# Antibody Fv design against a DUF4854 domain-containing protein

The target is a DUF4854 domain-containing protein from Lachnospiraceae.

Target sequence: MEDFVNSDIMQQQLETQLASLEGSGIALNLTAEDNKLIYNFTIEDADLSAALAADPSTLESSLQSQASTFESVASSLKAAVEVENPVVVVRYLDNTGAEIVAQEFAG

Starting Fv, with heavy chain (HC) and light chain (LC) each numbered sequentially: VH: QVQLVQSGSELKKPGASVKVSCKASGYTFTDYDMHWVRQAPGQGLEWMGWIDTDTGEPTYADDFKGRFVFSLDTSVSTAYLQISSLKAEDTAVYYCARDSYNKYSIIYWGQGTLVTVSS VL: DIVMTQSPLSLPVTPGEPASISCKSSQSHIAGIADLATLAWYLQKPGQSPQLLIYWGFQRFSGVPDRFSGSGSGTDFTLKISRVEAEDVGVYYCKQKRGLFAFGQGTKLEIK

Co-folded model of the target and the binder:
């Protein structure tokens, strides 16, 4: 998984995604762990972080609306990596790096 | 107290030019970018673009690349919109508006400047 | 270039009744919450400059009455007014940022 995250194709896609997020107050960092490709989204504003942590249902609804997107990514990993049962994890972190919500998506 | 005060209304003929001013007060002018927004009579708000008040670099929406020019005079905390080769379809109210970044979006608007283009 | 589509474009309402305005974006962010975090709602009262009502898609700006609320998921966003008052007359705009800015077409709220 780590080699795939560092691949030219994934780094080019990451650059496009970072450009679209510029000025949104949401940062993205991709990481790899065992069979997991992890999207780490950080909510940079302290007040927005507090509001979303107080009622995580907004983030949960956002994750549900994107389920097909991340399931599609997980499905594509099966052909791209040799790791058994690859999955995508999406994490939302507050402005201090603490996890608010996380969800796993399988292909 | 943040204020954006625009120049007065203009009556122009087709082919002329106009320069609308937006004087800012109550904050450090170069800390926040300035937007321009058009509203034709009876129509909705139309984002024209912004100017980086620190570097002077403008960004234009596609429909406003050409005859529309954003500029600054930072010594008097003023943003300008210049429209050349005026057409009747340029008749509108033009607003300046201060960017407040990703927290509040746009809060502070000028009072608007009516530019009327008629023969 | 992101396009914001509002509905309805005209909204006649009886005073005291609720109102709901929809806004849809043509594109989304990879972080879906960024779609909501960059969404704002404005009211332009007759003869006035626009004024901010809601930012981050759900947060009321200072001084905005609690009868106004915003929500959204994916590319779909809603502004609700629980009880319309005469002072709420004007044109409502959603606005999104995705690199560039885009306004919706506006929804004219009128009293029947």
């Amino acid at each position: 998984m780590e080699d795939f995250v560092n691949s030219d194709i994934m780094q080019q896609q990451l650059e496009t995604q970072l450009a679209s997020l510029e000025g949104s107050g949401i940062a993205l960092n991709l990481t790899a762990e065992d069979n997991k490709l992890i999207y780490n989204f950080t909510i940079e504003d302290a007040d927005l972080s507090a509001a979303l942590a107080a009622d995580p249902s907004t983030l949960e609804s956002s994750l549900q609306s994107q389920a097909s997107t991340f399931e599609s990514v997980a499905s594509s990993l099966k052909a791209a990596v040799e790791v058994e049962n690859p999955v995508v994890v999406v994490r939302y972190l507050d402005n201090t790096g603490a996890e608010i919500v996380a969800q796993e998506f399988a292909g | 107290q943040v204020q954006l005060v625009q120049s007065g209304s203009e009556l122009k003929k087709p082919g002329a030019s106009v320069k609308v001013s937006c004087k800012a007060s109550g904050y450090t002018f170069t800390d926040y970018d300035m937007h321009w927004v058009r509203q034709a009579p009876g129509q909705g708000l139309e984002w024209m673009g912004w100017i980086d008040t620190d570097t002077g670099e403008p960004t234009y929406a596609d429909d406003f690349k050409g005859r529309f020019v954003f500029s600054l005079d930072t010594s008097v905390s003023t943003a300008y919109l210049q429209i050349s080769s005026l057409k009747a379809e340029d008749t509108a109210v033009y607003y300046c508006a201060r960017d407040s970044y990703n927290k509040y979006s746009i809060i502070y608007w000028g009072q608007g400047t009516l530019v009327t283009v008629s023969s | 270039d992101i396009v914001m589509t509002q509905s309805p474009l005209s909204l006649p309402v009886t005073p005291g009744e609720p109102a709901s305005i929809s806004c849809k974006s043509s594109q989304s962010h990879i972080a879906g919450i960024a779609d909501l975090a960059t969404l704002a709602w404005y009211l332009q009262k007759p003869g006035q400059s626009p004024q901010l009502l809601i930012y981050w898609g759900f947060q009321r700006f200072s001084g905005v009455p609690d009868r106004f609320s915003g929500s959204g998921s994916g590319t779909d966003f809603t502004l609700k007014i629980s009880r319309v008052e005469a002072e709420d007359v004007g044109v409502y705009y959603c606005k999104q940022k995705r690199g560039l800015f885009a306004f919706g077409q506006g929804t004219k709220l009128e009293i029947k």

However plausible they look, the structures and binding effects here are computed, not measured.

## CDR-L1 beside target F41, Y92 and S24

The first mutant changes A to N at LC position 31, where alanine rests against target F41. Predicted affinity is far lower than for the starting design, which remains the baseline. No reliable bound arrangement emerges; in this version of the loop, a larger, polar side chain may be hard to accommodate.

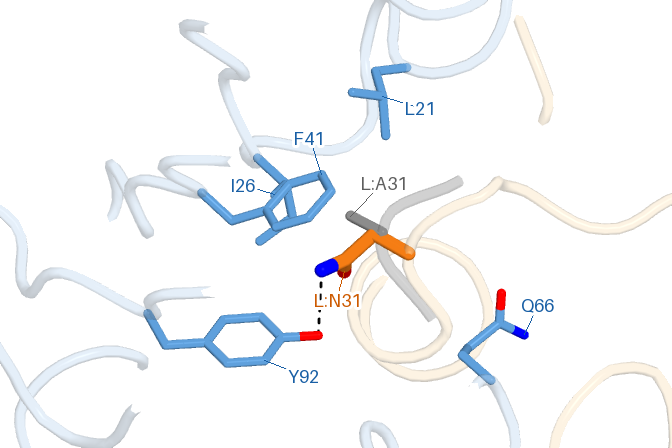
A to N at LC position 31 near target F41 and Y92, with the old side chain gray, the new one orange and target residues blue. Only one of the repeated predictions is pictured each time, with dashes for its possible hydrogen bonds; the discussion ignores those that don't recur across predictions.

Next comes I to R at LC position 33. The isoleucine touches target I26, L52, L59 and Y92, and its backbone hydrogen-bonds to target S62. The modelled interaction gets much weaker. The mutant cannot be placed with confidence, plausibly because burying a charge in this hydrophobic patch is costly.

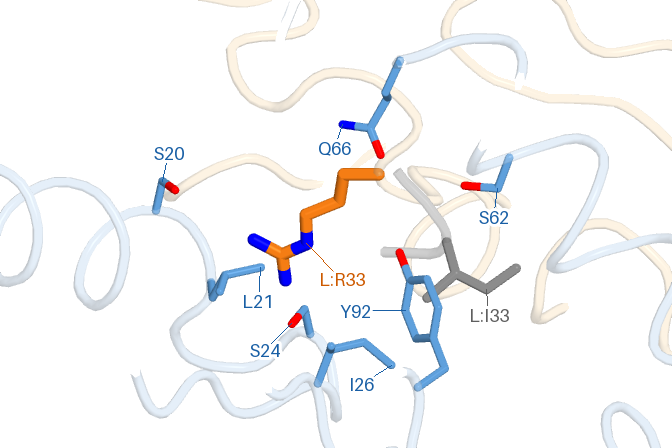
I to R at LC position 33, overlaid on the baseline pose near target I26, S62 and Y92.

A to L at LC position 31 enlarges the side chain facing target F41. By the model, this mutant is far less likely to bind, and its placement is uncertain. Since leucine is nonpolar, crowding is a likelier explanation than polarity.

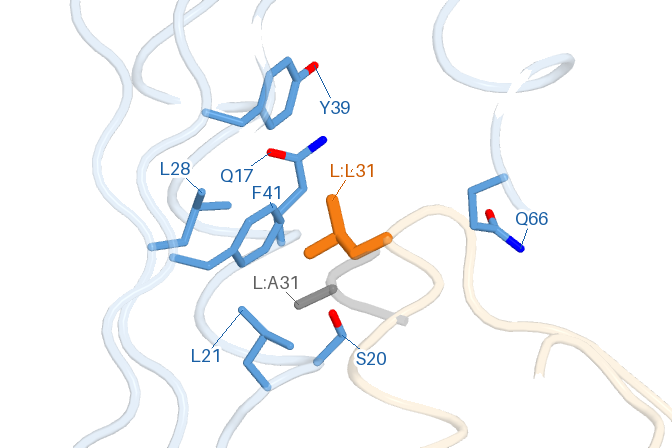
A to L at LC position 31, with target L21, Y39 and F41.

T to N at LC position 38 replaces a threonine lying against target S24. Predicted affinity is higher, and this mutant becomes the baseline. The asparagine hydrogen-bonds to the backbone of target S24, and LC R98 gains a hydrogen bond to target S20. The longer amide probably reaches a partner that threonine misses.

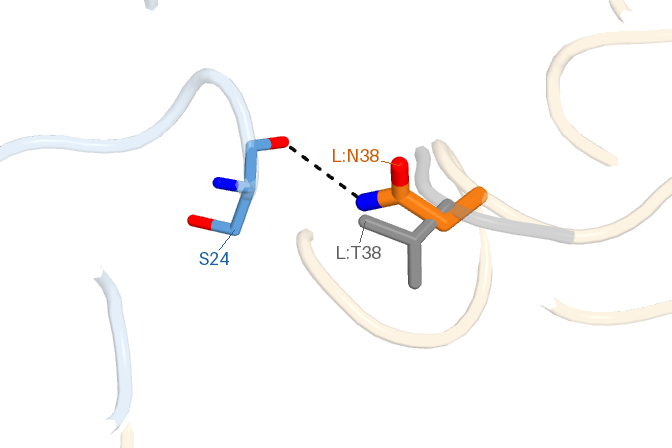
T to N at LC position 38, beside target S24.

On the new baseline, A to N at LC position 31 again replaces the alanine touching target F41. The modelled interaction gets far weaker. The asparagine keeps that contact and hydrogen-bonds to target Y92, while HC Y104 reaches target S24 and G25. However, LC I33 loses target L52 and its backbone bond to target S62, suggesting that the loop shifts at a cost in this setting.

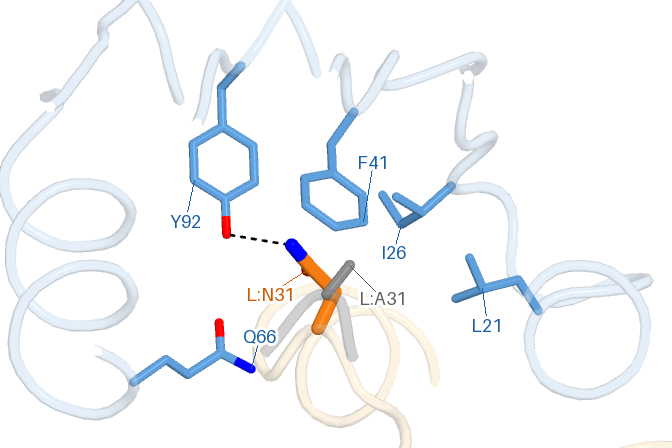
A to N at LC position 31, with target I26, F41 and Y92.

## The target's Q17–F70 pocket and its surroundings

One mutant combines three LC changes: I to P at position 30, W to T at position 56 and R to S at position 98. The isoleucine sits among target Q17, Y39, F41 and F70, with a backbone hydrogen bond to target Q66. The tryptophan covers target D47 and L48, and the arginine bonds to target S20. Predicted affinity is much lower, and no dependable pose is found. Proline may distort the loop while the smaller side chains give up contacts, but their effects cannot be separated.

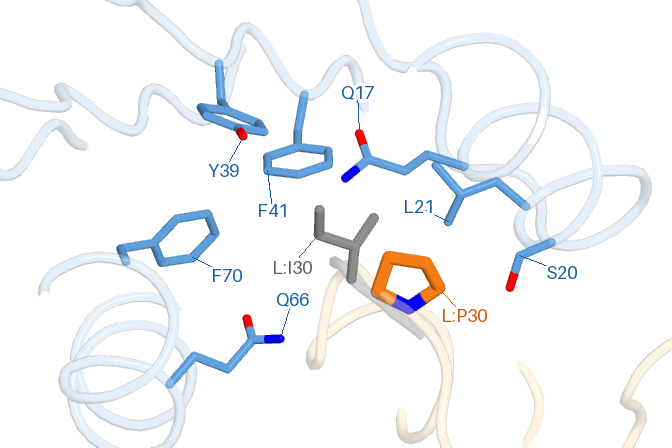
I to P at LC position 30, among target Q17, Y39, F41 and F70.

Another introduces N to E at HC position 102, I to E at LC position 30 and N to D at LC position 38. HC N102 has no consistent partner, LC I30 occupies the pocket, and LC N38 bonds to target S24. The model makes binding far less likely. HC E102 only grazes target D45, LC E30 keeps target Q17 and Q66 but loses the aromatic residues, and LC D38 disengages. Carboxylates probably suit neither an aromatic pocket nor a backbone carbonyl.

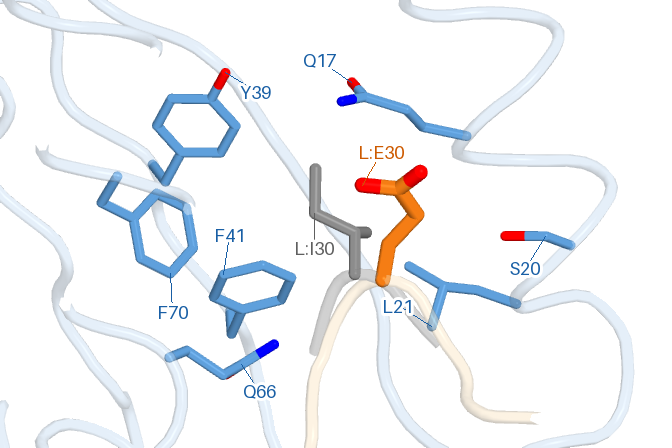
I to E at LC position 30, with target Q17, F41, Q66 and F70.

The next LC set is H to F at position 29, I to G at position 30 and I to L at position 33. The histidine contacts target S20 and L21, while the isoleucines occupy the pocket and the hydrophobic patch. Predicted affinity is about the same, so the baseline stays. Glycine leaves the pocket, but LC F29 lies against target L21 and S24, and LC L33 adds target I43. These additions may offset the loss.

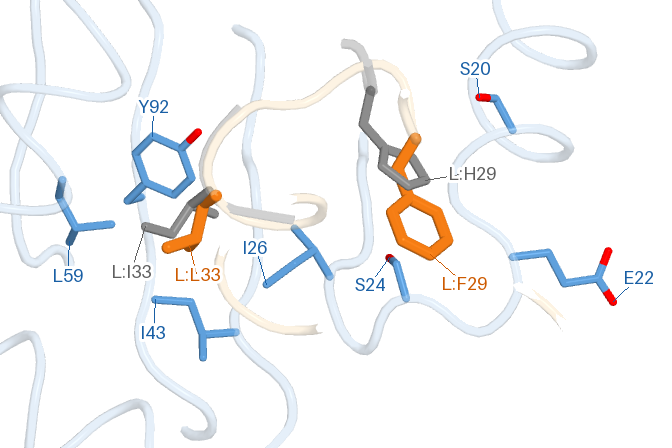
I to L at LC position 33 and H to F at LC position 29, with target S24, I26, I43 and L59.

A to L at LC position 34 comes with L to Y at LC position 36 and K to R at LC position 97. The alanine touches target I26; the leucine and lysine only brush target T58 and G23, respectively. The modelled interaction becomes much weaker. LC L34 adds target S24, LC Y36 settles against target T58, and LC R97 has no steady partner. Meanwhile, LC H29 loses its bond to target S20 and contact with target L21, and LC I30 loses target Y39. Added bulk may displace the loop.

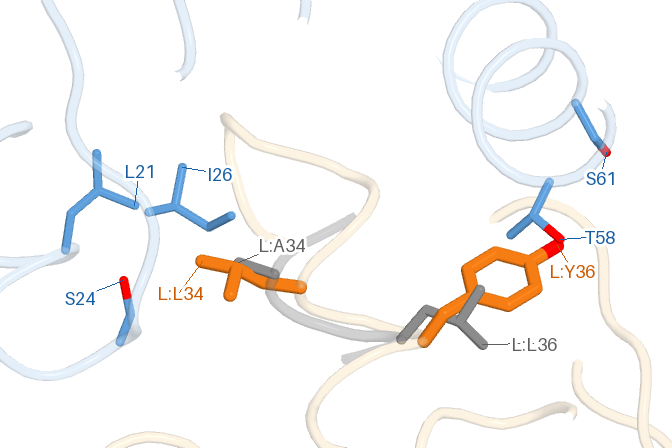
A to L at LC position 34 and L to Y at LC position 36, with target S24, I26 and T58.

A further LC mutant carries I to K at position 30, G to Y at position 32 and F to Y at position 58. The isoleucine sits in the pocket, the glycine backbone bonds to target Q66, and the phenylalanine covers target L48, A51, L52 and T58. Predicted affinity is lower. LC Y32 lies against target S65 and Q66, but LC K30 keeps only its backbone bond and LC Y58 hardly reaches its partners. The salt bridge from HC K103 to target D47 also disappears. Lost hydrophobic packing probably outweighs the gains.

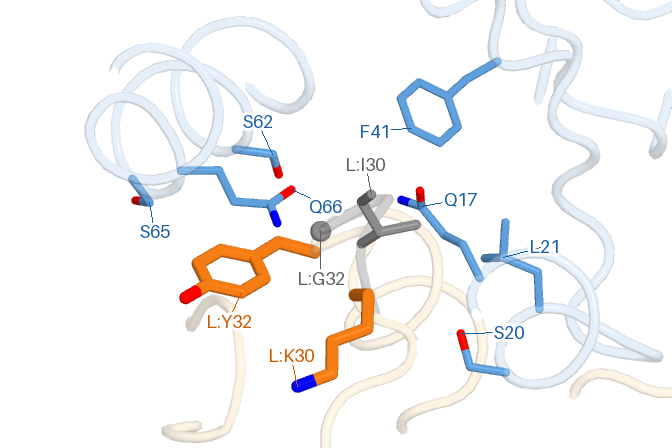
I to K at LC position 30 and G to Y at LC position 32, with target F41, S65 and Q66.

G to S at LC position 32 adds a small side chain where only the backbone bonds to target Q66. The modelled interaction is essentially unchanged, and the baseline keeps glycine. Serine hydrogen-bonds to target S65 and touches target Q66, but the backbone bond is gone, perhaps an even trade.

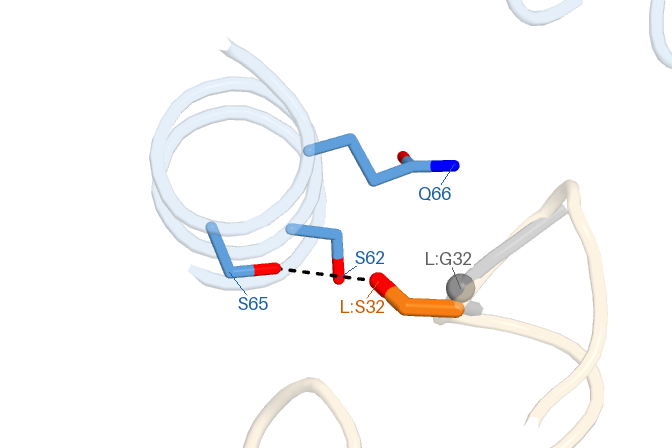
G to S at LC position 32, beside target S62, S65 and Q66.

G to S at LC position 32 then joins H to R at LC position 29 and I to F at LC position 30. The glycine bonds to target Q66, the histidine contacts target S20 and L21, and the isoleucine occupies the pocket. This mutant is more likely to bind, by the model, and all three changes enter the baseline.

LC F30 retains the pocket contacts, adding target L28 and a backbone bond to target S20. LC R29 lies along target S20 and S24, and LC S32 bonds to both target S65 and Q66, although LC R98 loses its bond to target S20. The ring plausibly fills the aromatic pocket more fully, but no single change can take the credit.

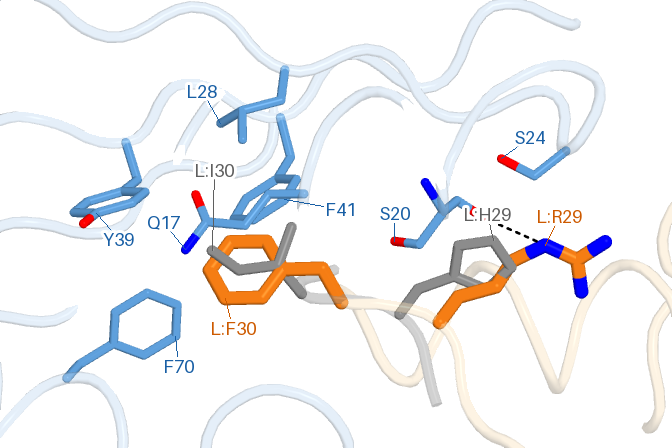
I to F at LC position 30 and H to R at LC position 29, with target S20, L28, Y39, F41 and F70.

In this revised loop, A to N at LC position 31 replaces the alanine still touching target F41. Predicted affinity holds roughly level, and alanine stays. As before, asparagine bonds to target Y92 while LC I33 loses target L52 and its bond to target S62. This time LC S32 picks up a bond to target S62, which may explain the tolerance.

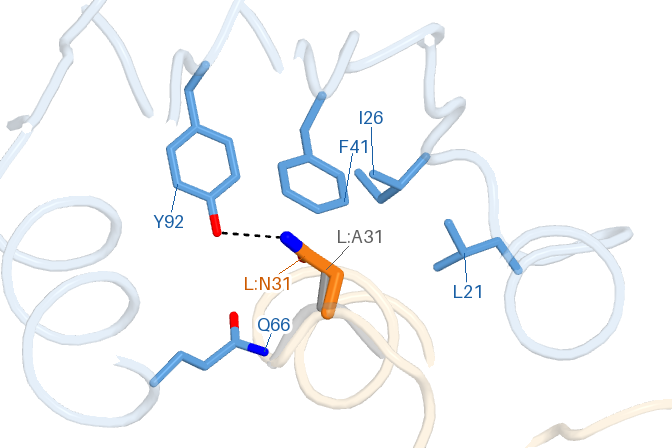
A to N at LC position 31, near target F41, Q66 and Y92.

F to Y at LC position 30 adds a hydroxyl to the ring enclosed by target Q17, L28, Y39, F41 and F70. Binding becomes far less likely, by the model. Tyrosine lies outside the pocket against target T16, and LC A31 loses target F41. The pocket seems to lack room or a partner for the hydroxyl.

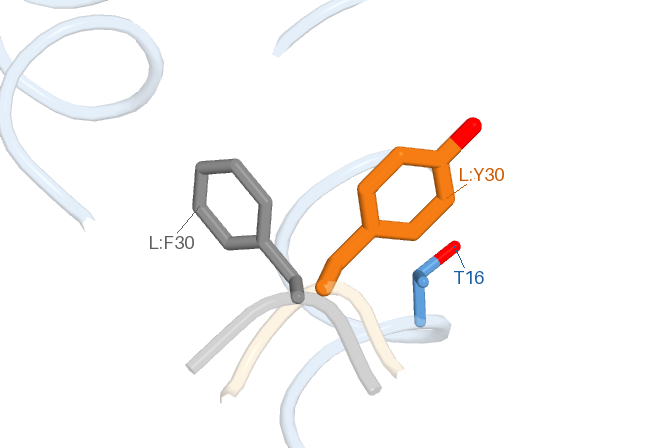
F to Y at LC position 30 near target T16, with the baseline binder overlaid on the mutant's pose.

## The patch around target I26, L48 and L59

N to G at HC position 102 accompanies I to L at LC position 33 and L to Y at LC position 36. The isoleucine sits in the hydrophobic patch, while HC N102 and LC L36 skim target D45 and T58, respectively. Predicted affinity is far lower. LC L33 lacks the contact with target L52 and the bond to target S62, and HC G102 scarcely meets the target. LC Y36 gains target T58 as LC F58 loses it, and HC K103 forms a salt bridge with target D45. Both mutants containing LC Y36 fare badly, hinting at crowding, though neither isolates it.

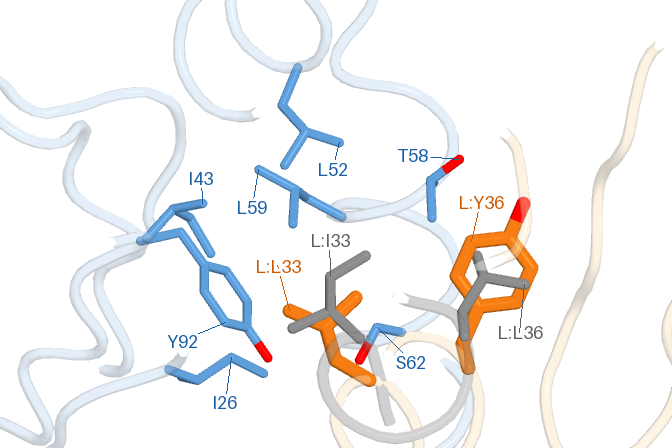
I to L at LC position 33 and L to Y at LC position 36, with target I26, L52, T58 and L59.

A to I at LC position 37 replaces an alanine that only just reaches target L48. The modelled interaction gets stronger, and the change is kept. Isoleucine spans target G25, I26 and L48, although LC I33 loses target L52. The branched side chain probably fills a hydrophobic gap.

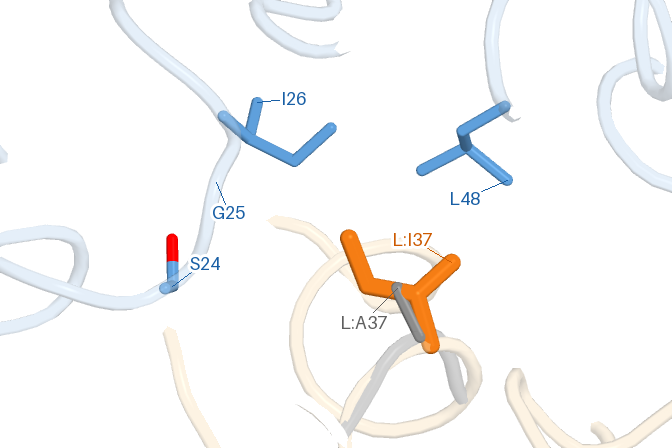
A to I at LC position 37, with target G25, I26 and L48.

## The whole interface

The best design carries five LC changes: H to R at position 29, I to F at position 30, G to S at position 32, A to I at position 37 and T to N at position 38. Its predicted affinity is far higher than the starting design's, and its interface is modelled with confidence.

Final Fv: VH: QVQLVQSGSELKKPGASVKVSCKASGYTFTDYDMHWVRQAPGQGLEWMGWIDTDTGEPTYADDFKGRFVFSLDTSVSTAYLQISSLKAEDTAVYYCARDSYNKYSIIYWGQGTLVTVSS VL: DIVMTQSPLSLPVTPGEPASISCKSSQSRFASIADLINLAWYLQKPGQSPQLLIYWGFQRFSGVPDRFSGSGSGTDFTLKISRVEAEDVGVYYCKQKRGLFAFGQGTKLEIK

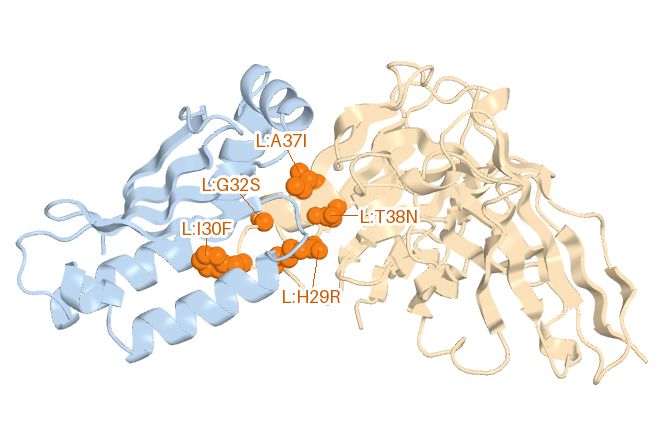
The final complex, with the target pale blue, the binder pale orange and the changed side chains as orange spheres.

The predictions favor an interface carried by CDR-L1, with phenylalanine at LC position 30 in the aromatic pocket and isoleucines at LC positions 33 and 37 on the hydrophobic patch. LC W56 and F58 add aromatic packing around target L48. At the polar edges, they favor hydrogen-bonding side chains: LC N38, which helps alone, and LC R29 and S32, whose benefit appears only in combination with LC F30.

Alanine is the safest choice at LC position 31, where asparagine is at best neutral. The predictions argue against tyrosine at LC position 30, leucine at LC position 31 and arginine at LC position 33. Combined mutants also cast doubt on charge or proline at LC position 30, aspartate at LC position 38 and extra bulk at LC positions 34 and 36.